The target is the heat shock protein HspQ: MIASKFGIGQQVRHSLLGYLGVVVDIDPVYSLSEPSPDELAVNDELRAAPWYHVVMEDDNGLPVHTYLAEAQLSSELQDEHPEQPSMDELAQTIRKQLQAPRLRN

The starting binder is a nanobody, numbered sequentially like the target: EVQLVESGGGLVQPGGSLRLSCAASGFTLSDSDMSWVRQAPGKGLEWVATIRKKGGRTDYVDSVKGRFTISRDNAKKSLYLQMNSLRAEDTAVYYCAKLGSGLGGIDSRGQGTLVTVSS

Co-folded model of the target and the binder:
């Protein structure tokens, strides 16, 4: 179990750039081999915190995967974003999938 | 070359207002996402507000919603931040930032303008 500030399906914002995103997966620590943490100038504190796979929209409204440290994200408190409906739909889809019954027995 | 020059900072009492300006040159202001970010003493940079090129949509960090308004005047090549109901926690150096396309981060920022909110 990882201790993370944000959950899968949660809407977030890039804490420096303000772009809206949806968390689609979480690594408990920085887990990419490339780019290496040294290439990103990621210090030890950032490496030891959770890292998030976040889908955001580019300039044209198309989905882009990003990989962001916990410190680079903040919570999005609004549930609805009329100018970015695809982000609301993605979050809703993921949350519905997380609530689906698991196979039993 | 891209240049961003902030102004309008100063000392203000809690509850007061300031209007920050950012003179932009070397690019077409309306073709870029623009942000205000700030740095409080001893802390890292914090995003405050963004105005998007596409449709001019604005977004704000929760702590300033309802108090701050970002705007842009393309004819004057200027970006603005109207700050109302200022609090001590708003004390920071405020930077005007040009964002890169494709979520590339901050391309350029100015030298900053200091806002001090104190009794």
């Amino acid at each position: 179990m990882i201790a993370s500030k944000f959950g899968i399906g949660q809407q977030v914002r890039h804490s420096l750039l303000g772009y809206l995103g949806v968390v689609v997966d979480i690594d408990p620590v920085y887990s990419l081999s490339e780019p290496s943490p040294d290439e990103l100038a990621v210090n030890d504190e950032l490496r030891a915190a959770p890292w998030y796979h976040v889908v955001m929209e580019d300039d044209n409204g198309l989905p882009v995967h990003t990989y962001l440290a916990e410190a680079q994200l903040s919570s999005e408190l609004q549930d609805e974003h009329p100018e970015q409906p695809s982000m609301d739909e993605l979050a809703q889809t993921i949350r519905k999938q997380l609530q689906a019954p698991r196979l039993r027995n | 070359e891209v240049q961003l020059v902030e102004s309008g900072g100063g000392l203000v009492q809690p509850g007061g207002s300031l209007r920050l300006s950012c003179a932009a040159s070397g690019f077409t202001l309306s073709d870029s996402d623009m942000s205000w970010v700030r740095q409080a003493p001893g802390k890292g940079l914090e995003w405050v507000a963004t105005i998007r090129k596409k449709g001019g949509r604005t977004d704000y960090v929760d702590s300033v919603k309802g108090r701050f308004t970002i705007s842009r005047d393309n004819a004057k090549k200027s970006l603005y931040l109207q700050m109302n109901s200022l609090r001590a926690e708003d004390t920071a150096v405020y930077y005007c930032a040009k964002l890169g396309s494709g979520l590339g981060g901050i391309d350029s920022r100015g030298q900053g303008t200091l806002v001090t909110v104190s009794s």

All structures and effects are computed rather than measured, with each outcome drawn from a comparison of predicted interfaces.

What do the binder mutations p.Leu99His and p.Gly104Thr do in CDR3, where Leu99 rests against the target's Tyr19 and Gly104 has no stable contact?

Result: The mutant ranks higher and becomes the working design. His99 touches target Leu17 and Tyr19 and hydrogen-bonds to the latter, while Thr104 grazes Leu17. The new bond may help, but this pair cannot apportion the credit.

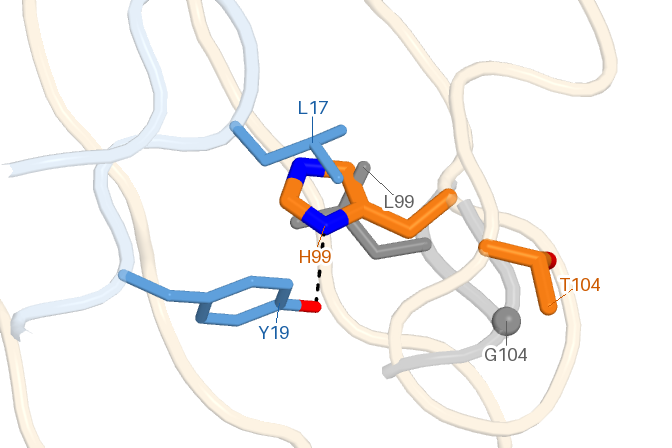
Mutations p.Leu99His and p.Gly104Thr appear with target Leu17 and Tyr19, old side chains in gray, new in orange and target residues in blue. Each close-up shows one of several predicted models, with close polar atoms joined by dashes; the discussion ignores those that don't recur across predictions.

In CDR2, Arg52 lies against target Tyr19 and forms a salt bridge with target Asp59. How does p.Arg52Thr fare?

Result: It ranks lower, so Arg52 stays. Threonine makes no lasting contact, probably because it lacks both arginine's reach and its charge.

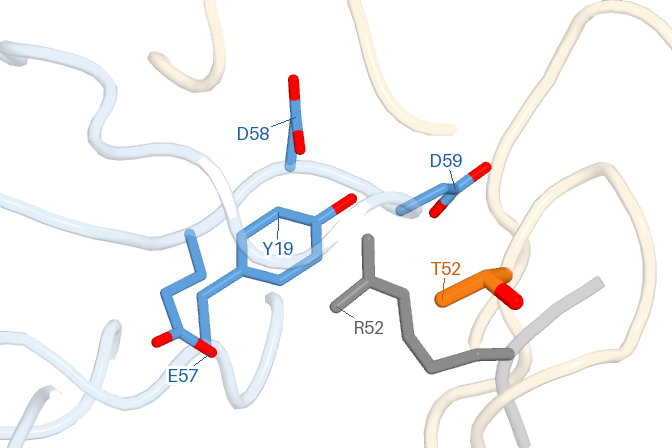
Mutation p.Arg52Thr is shown with target Tyr19 and Asp59.

Asp33 in CDR1 hydrogen-bonds to target Tyr19 near the like-charged target Asp59, while Arg57 in CDR2 contacts target Glu83 and Gln84. What follows from p.Asp33Lys with p.Arg57Lys?

Result: The predicted effect is strongly negative, and both are dropped. No reliable pose emerges, so contacts cannot explain the loss.

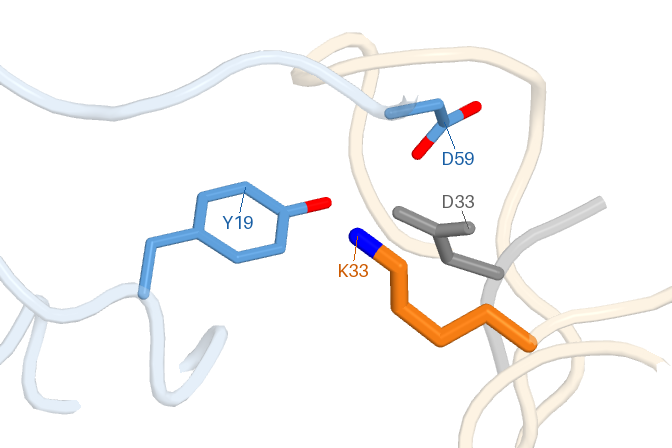
Target Tyr19 and Asp59 accompany p.Asp33Lys.

What about p.Arg57Thr with p.Asp59Ile in CDR2? Arg57 meets target Glu83 and Gln84, and the binder's own Asp59 forms a salt bridge with target Arg13.

Result: This mutant ranks lower and is set aside. Thr57 only brushes target Glu83, as Ile59 does target Arg13 and Gly18. Removing either complementary charge could be responsible.

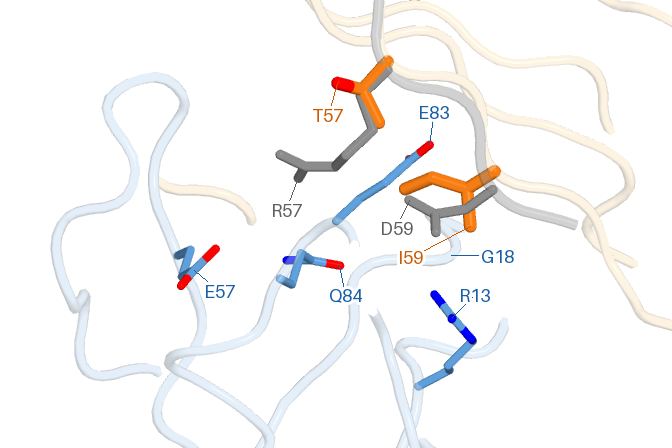
Mutations p.Arg57Thr and p.Asp59Ile appear with target Arg13, Glu83 and Gln84.

How does p.Asp33Tyr fare, replacing the aspartate that touches and hydrogen-bonds to target Tyr19?

Result: It ranks far lower, and Asp33 remains. The complex cannot be placed with confidence, so a poor fit for the bulky ring is only a guess.

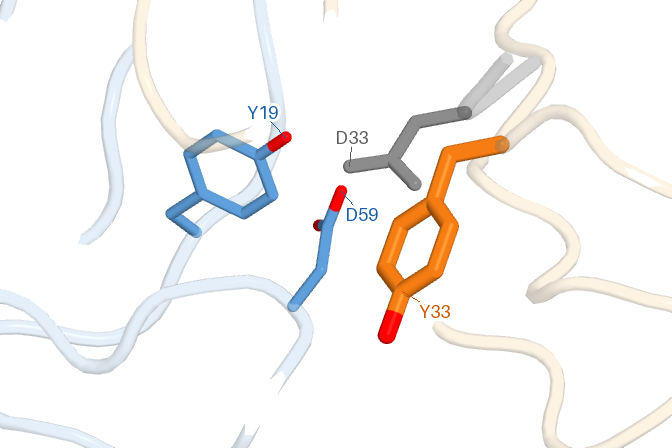
Mutation p.Asp33Tyr is drawn with target Tyr19 and Asp59.

His99 contacts target Leu17 and hydrogen-bonds to target Tyr19, while Gly105, also in CDR3, grazes Leu17. What do p.His99Leu and p.Gly105Ser do together?

Result: The predicted effect is about neutral, and the working design stands. Leu99 touches Tyr19 without the bond, Ser105 still grazes Leu17, and binder Arg52 gains a hydrogen bond to the backbone of target Glu57. Gains and losses may cancel.

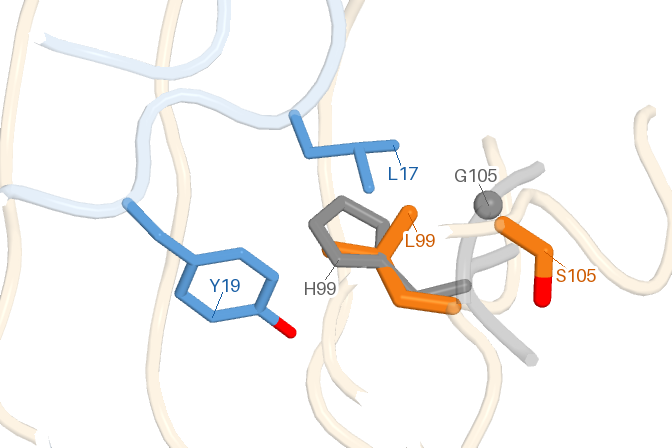
Mutations p.His99Leu and p.Gly105Ser appear with target Leu17 and Tyr19.

Gly55 in CDR2 has no consistent contact with the target. What is the effect of p.Gly55Arg?

Result: The mutant ranks higher, and Arg55 joins the working design. It has no consistent contact either, so the contacts leave the gain unexplained. Extra positive charge might suit the acidic surface facing this loop.

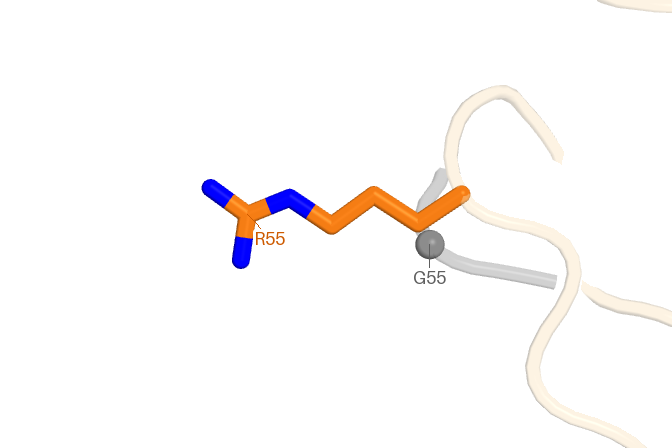
Mutation p.Gly55Arg is shown with no target residue near enough to draw.

What does p.His99Leu do alone, given that histidine lies against target Leu17 and Tyr19 and hydrogen-bonds to the latter?

Result: It ranks far lower, so His99 is retained. Leucine touches both residues, but its side chain cannot hydrogen-bond, suggesting that the bond matters. The earlier neutral mutant had Ser105 and lacked Arg55, so the cost appears to depend on context.

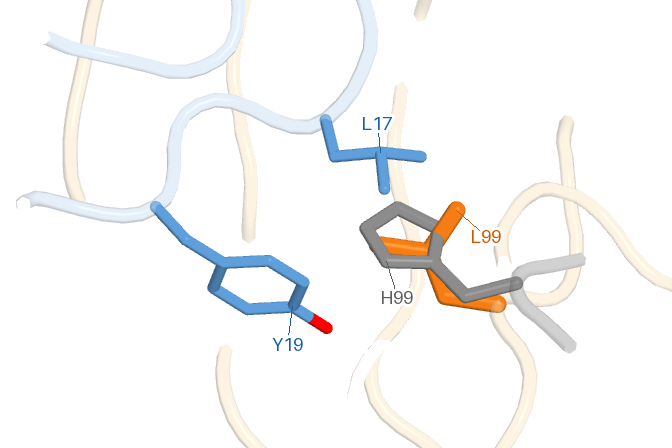
Target Leu17 and Tyr19 accompany p.His99Leu.

Arg52 now rests on target Tyr19 and Asp59. What happens with p.Arg52Tyr?

Result: The predicted effect is negative, and Arg52 stays. Tyrosine keeps the Tyr19 contact but loses target Asp59, although binder Lys54 gains a hydrogen bond to that residue's backbone. As with threonine, the missing positive charge is a plausible cause.

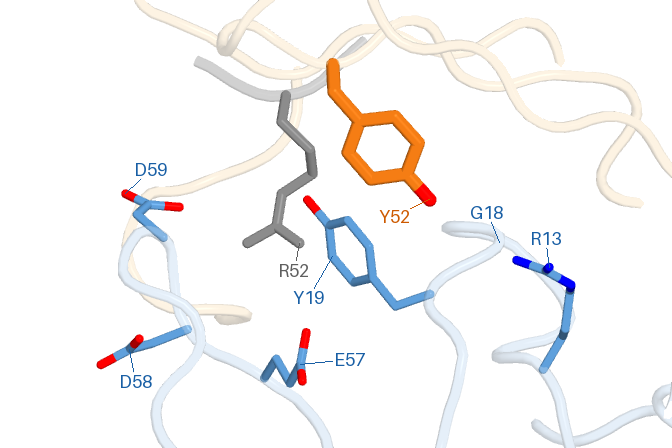
Mutation p.Arg52Tyr appears with target Tyr19, Glu57, Asp58 and Asp59.

How do p.His99Leu and p.Thr104Leu fare together? His99 contacts target Leu17 and bonds to target Tyr19, whereas Thr104 currently has no stable partner.

Result: The pair ranks lower and is discarded. Leu99 retains only nonpolar contact with Tyr19, and Leu104 finds no partner. The lost hydrogen bond may again contribute.

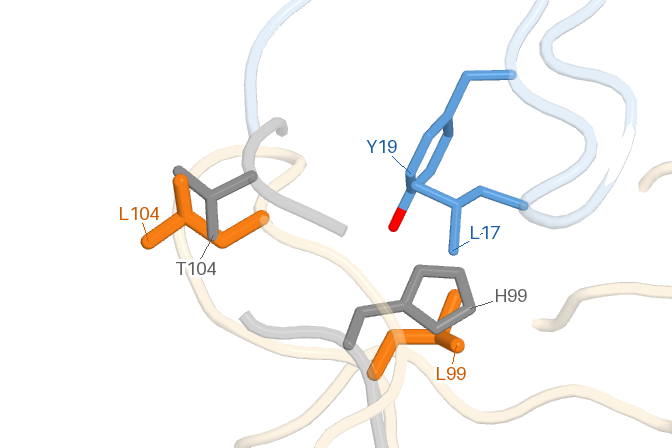
Mutations p.His99Leu and p.Thr104Leu are drawn with target Leu17 and Tyr19.

Asp33 touches and hydrogen-bonds to target Tyr19. What does reversing its charge with p.Asp33Arg do?

Result: The predicted effect is strongly negative, so Asp33 is kept. Arg33 touches Tyr19 and forms a salt bridge with target Asp59, but the pose shifts. The Tyr19 hydrogen bond disappears, as does one from binder Thr50 to the backbone of target Leu17. A new charge pair apparently cannot repay that disruption.

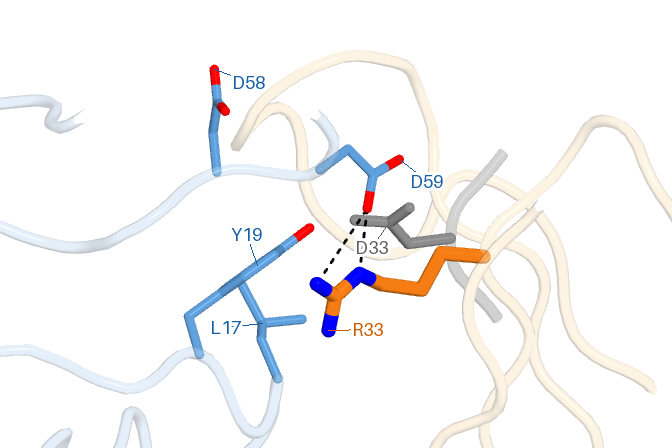
Mutation p.Asp33Arg appears with target Leu17, Tyr19 and Asp59.

What if p.His99Ile replaces the ring that contacts target Leu17 and hydrogen-bonds to target Tyr19?

Result: The mutant ranks far lower and is not adopted. Isoleucine touches both residues without the bond, and binder Leu103 loses contact with target Val64. Hydrophobic contact alone seems a poor substitute for histidine's polar ring.

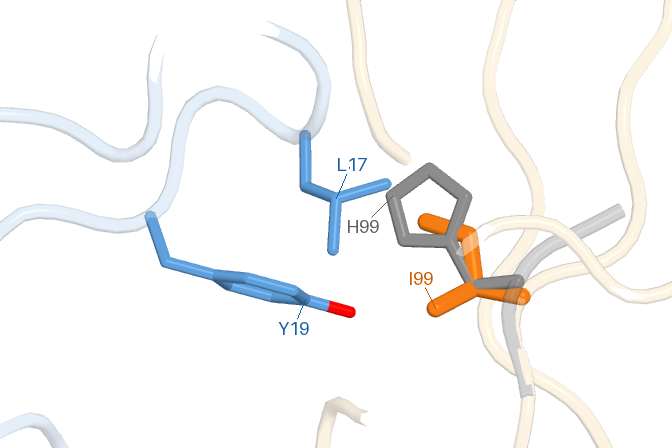
Target Leu17 and Tyr19 accompany p.His99Ile.

With Arg55 now present, how does p.Asp33Tyr fare in place of the aspartate bonded to target Tyr19?

Result: Again it ranks far lower, with no trustworthy pose, and Asp33 stays. Every replacement tried here is larger and lacks the carboxylate, so size, chemistry or both may matter.

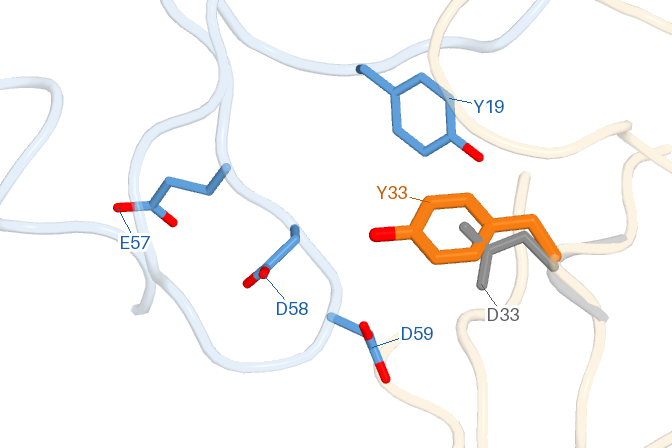
Mutation p.Asp33Tyr is overlaid on the working design's pose with target Tyr19, Glu57, Asp58 and Asp59.

Arg57 lies against target Glu83 and Gln84. What comes of p.Arg57Glu?

Result: A strongly negative predicted effect leaves Arg57 in place. The pose is too uncertain to read contacts from, though repulsion from target Glu83 is a reasonable hypothesis.

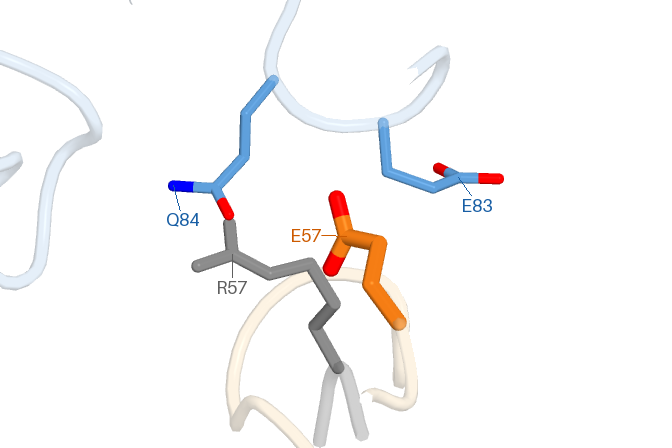
Mutation p.Arg57Glu is shown with target Glu83 and Gln84.

Ser35 in CDR1 grazes target Leu16, and binder Asp59 forms a salt bridge with target Arg13. What do p.Ser35Thr and p.Asp59Glu do?

Result: Together they rank lower, and neither is kept. Thr35 brushes target Leu16 and Leu17. Glu59 preserves the bridge but lies near target Glu83, so the longer acid may introduce repulsion, though its effect is not isolated.

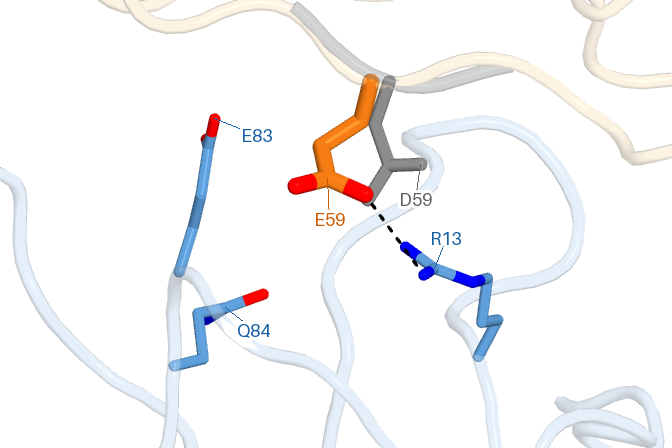
Mutation p.Asp59Glu appears with target Arg13, Glu83 and Gln84.

Gly105 makes only glancing contact with target Leu17. How does p.Gly105Gln fare?

Result: The predicted effect is positive, and Gln105 enters the working design. It merely brushes target His14 and Leu17, but neighboring Thr104 gains a backbone hydrogen bond to His14 and contact with target Leu68. The benefit may be indirect, with a less flexible residue settling CDR3 against the target.

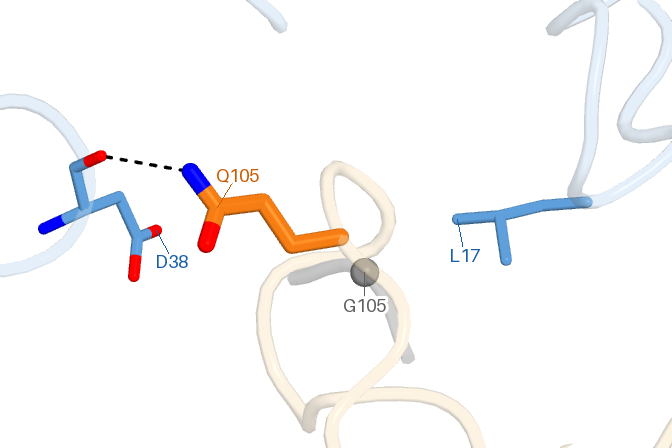
Mutation p.Gly105Gln is drawn with target Leu17 and Asp38.

Arg57 now contacts target Gln84, and Leu103 in CDR3 sits against target Tyr19 and Val64. What follows from p.Arg57Gly with p.Leu103Gly?

Result: The mutant ranks far lower and is dropped. Gly57 has no stable contact, Gly103 only skims target His14, Leu17 and Tyr19, and binder Ile106 loses Leu17. Lost packing or added flexibility in either loop could explain this.

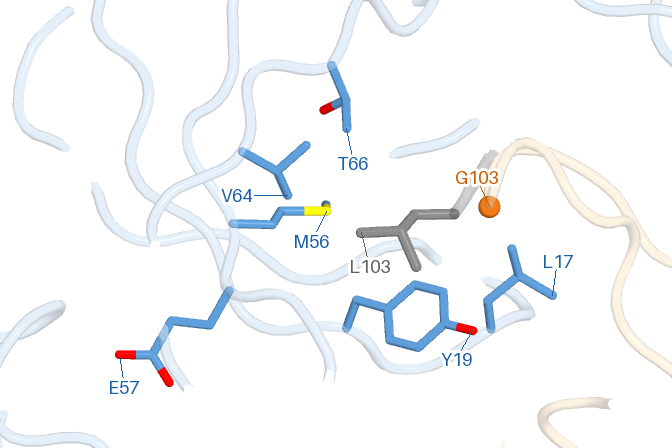
Mutation p.Leu103Gly appears with target Leu17, Tyr19, Met56 and Val64.

With Gln105 present, His99 still touches target Leu17 and hydrogen-bonds to target Tyr19. What does p.His99Leu do here?

Result: It ranks lower, and His99 stays. Leucine keeps only its packing against Tyr19, and Thr104 loses its backbone bond to target His14. Histidine may therefore help position the loop as well as supply a bond.

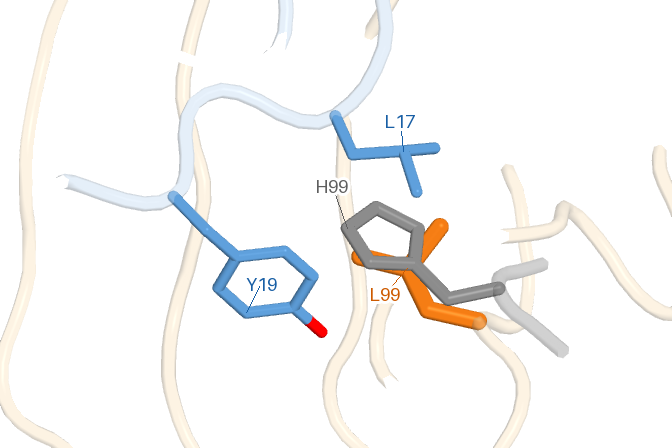
Target Leu17 and Tyr19 are shown with p.His99Leu.

The best design overall carries p.Gly55Arg, p.Leu99His, p.Gly104Thr and p.Gly105Gln. It ranks far higher than the start, and its interface is predicted with moderate confidence: EVQLVESGGGLVQPGGSLRLSCAASGFTLSDSDMSWVRQAPGKGLEWVATIRKKRGRTDYVDSVKGRFTISRDNAKKSLYLQMNSLRAEDTAVYYCAKHGSGLTQIDSRGQGTLVTVSS

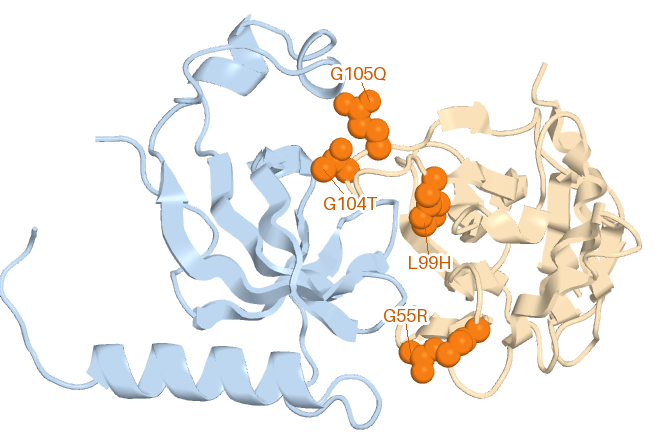
The whole complex shows the target in pale blue and the binder in pale orange, with side chains that differ from the start as orange spheres.

The predictions favor a binder that surrounds HspQ's Tyr19 with both packing and hydrogen bonds: a short acid at 33, histidine at 99 and arginine at 52, which also reaches target Glu57 and Asp59. Hydrophobic side chains complete this center, with binder Leu103 on target Tyr19 and Val64, and binder Leu45, Trp47 and Ile106 covering the target's Leu16 and Leu17 patch, although none of these is tested alone.

Around that center, they favor arginine at binder position 57 near target Glu83 and Gln84, and probably aspartate at binder position 59 opposite target Arg13. Arg55 and Gln105 help with little or no direct contact, while Thr104 extends the modelled interface to target His14, Thr66, Leu68 and Gln72. The predictions disfavor large residues at 33, purely hydrophobic ones at 99, uncharged ones at 52, an acid at 57, and trimming 57 and 103 together to glycine.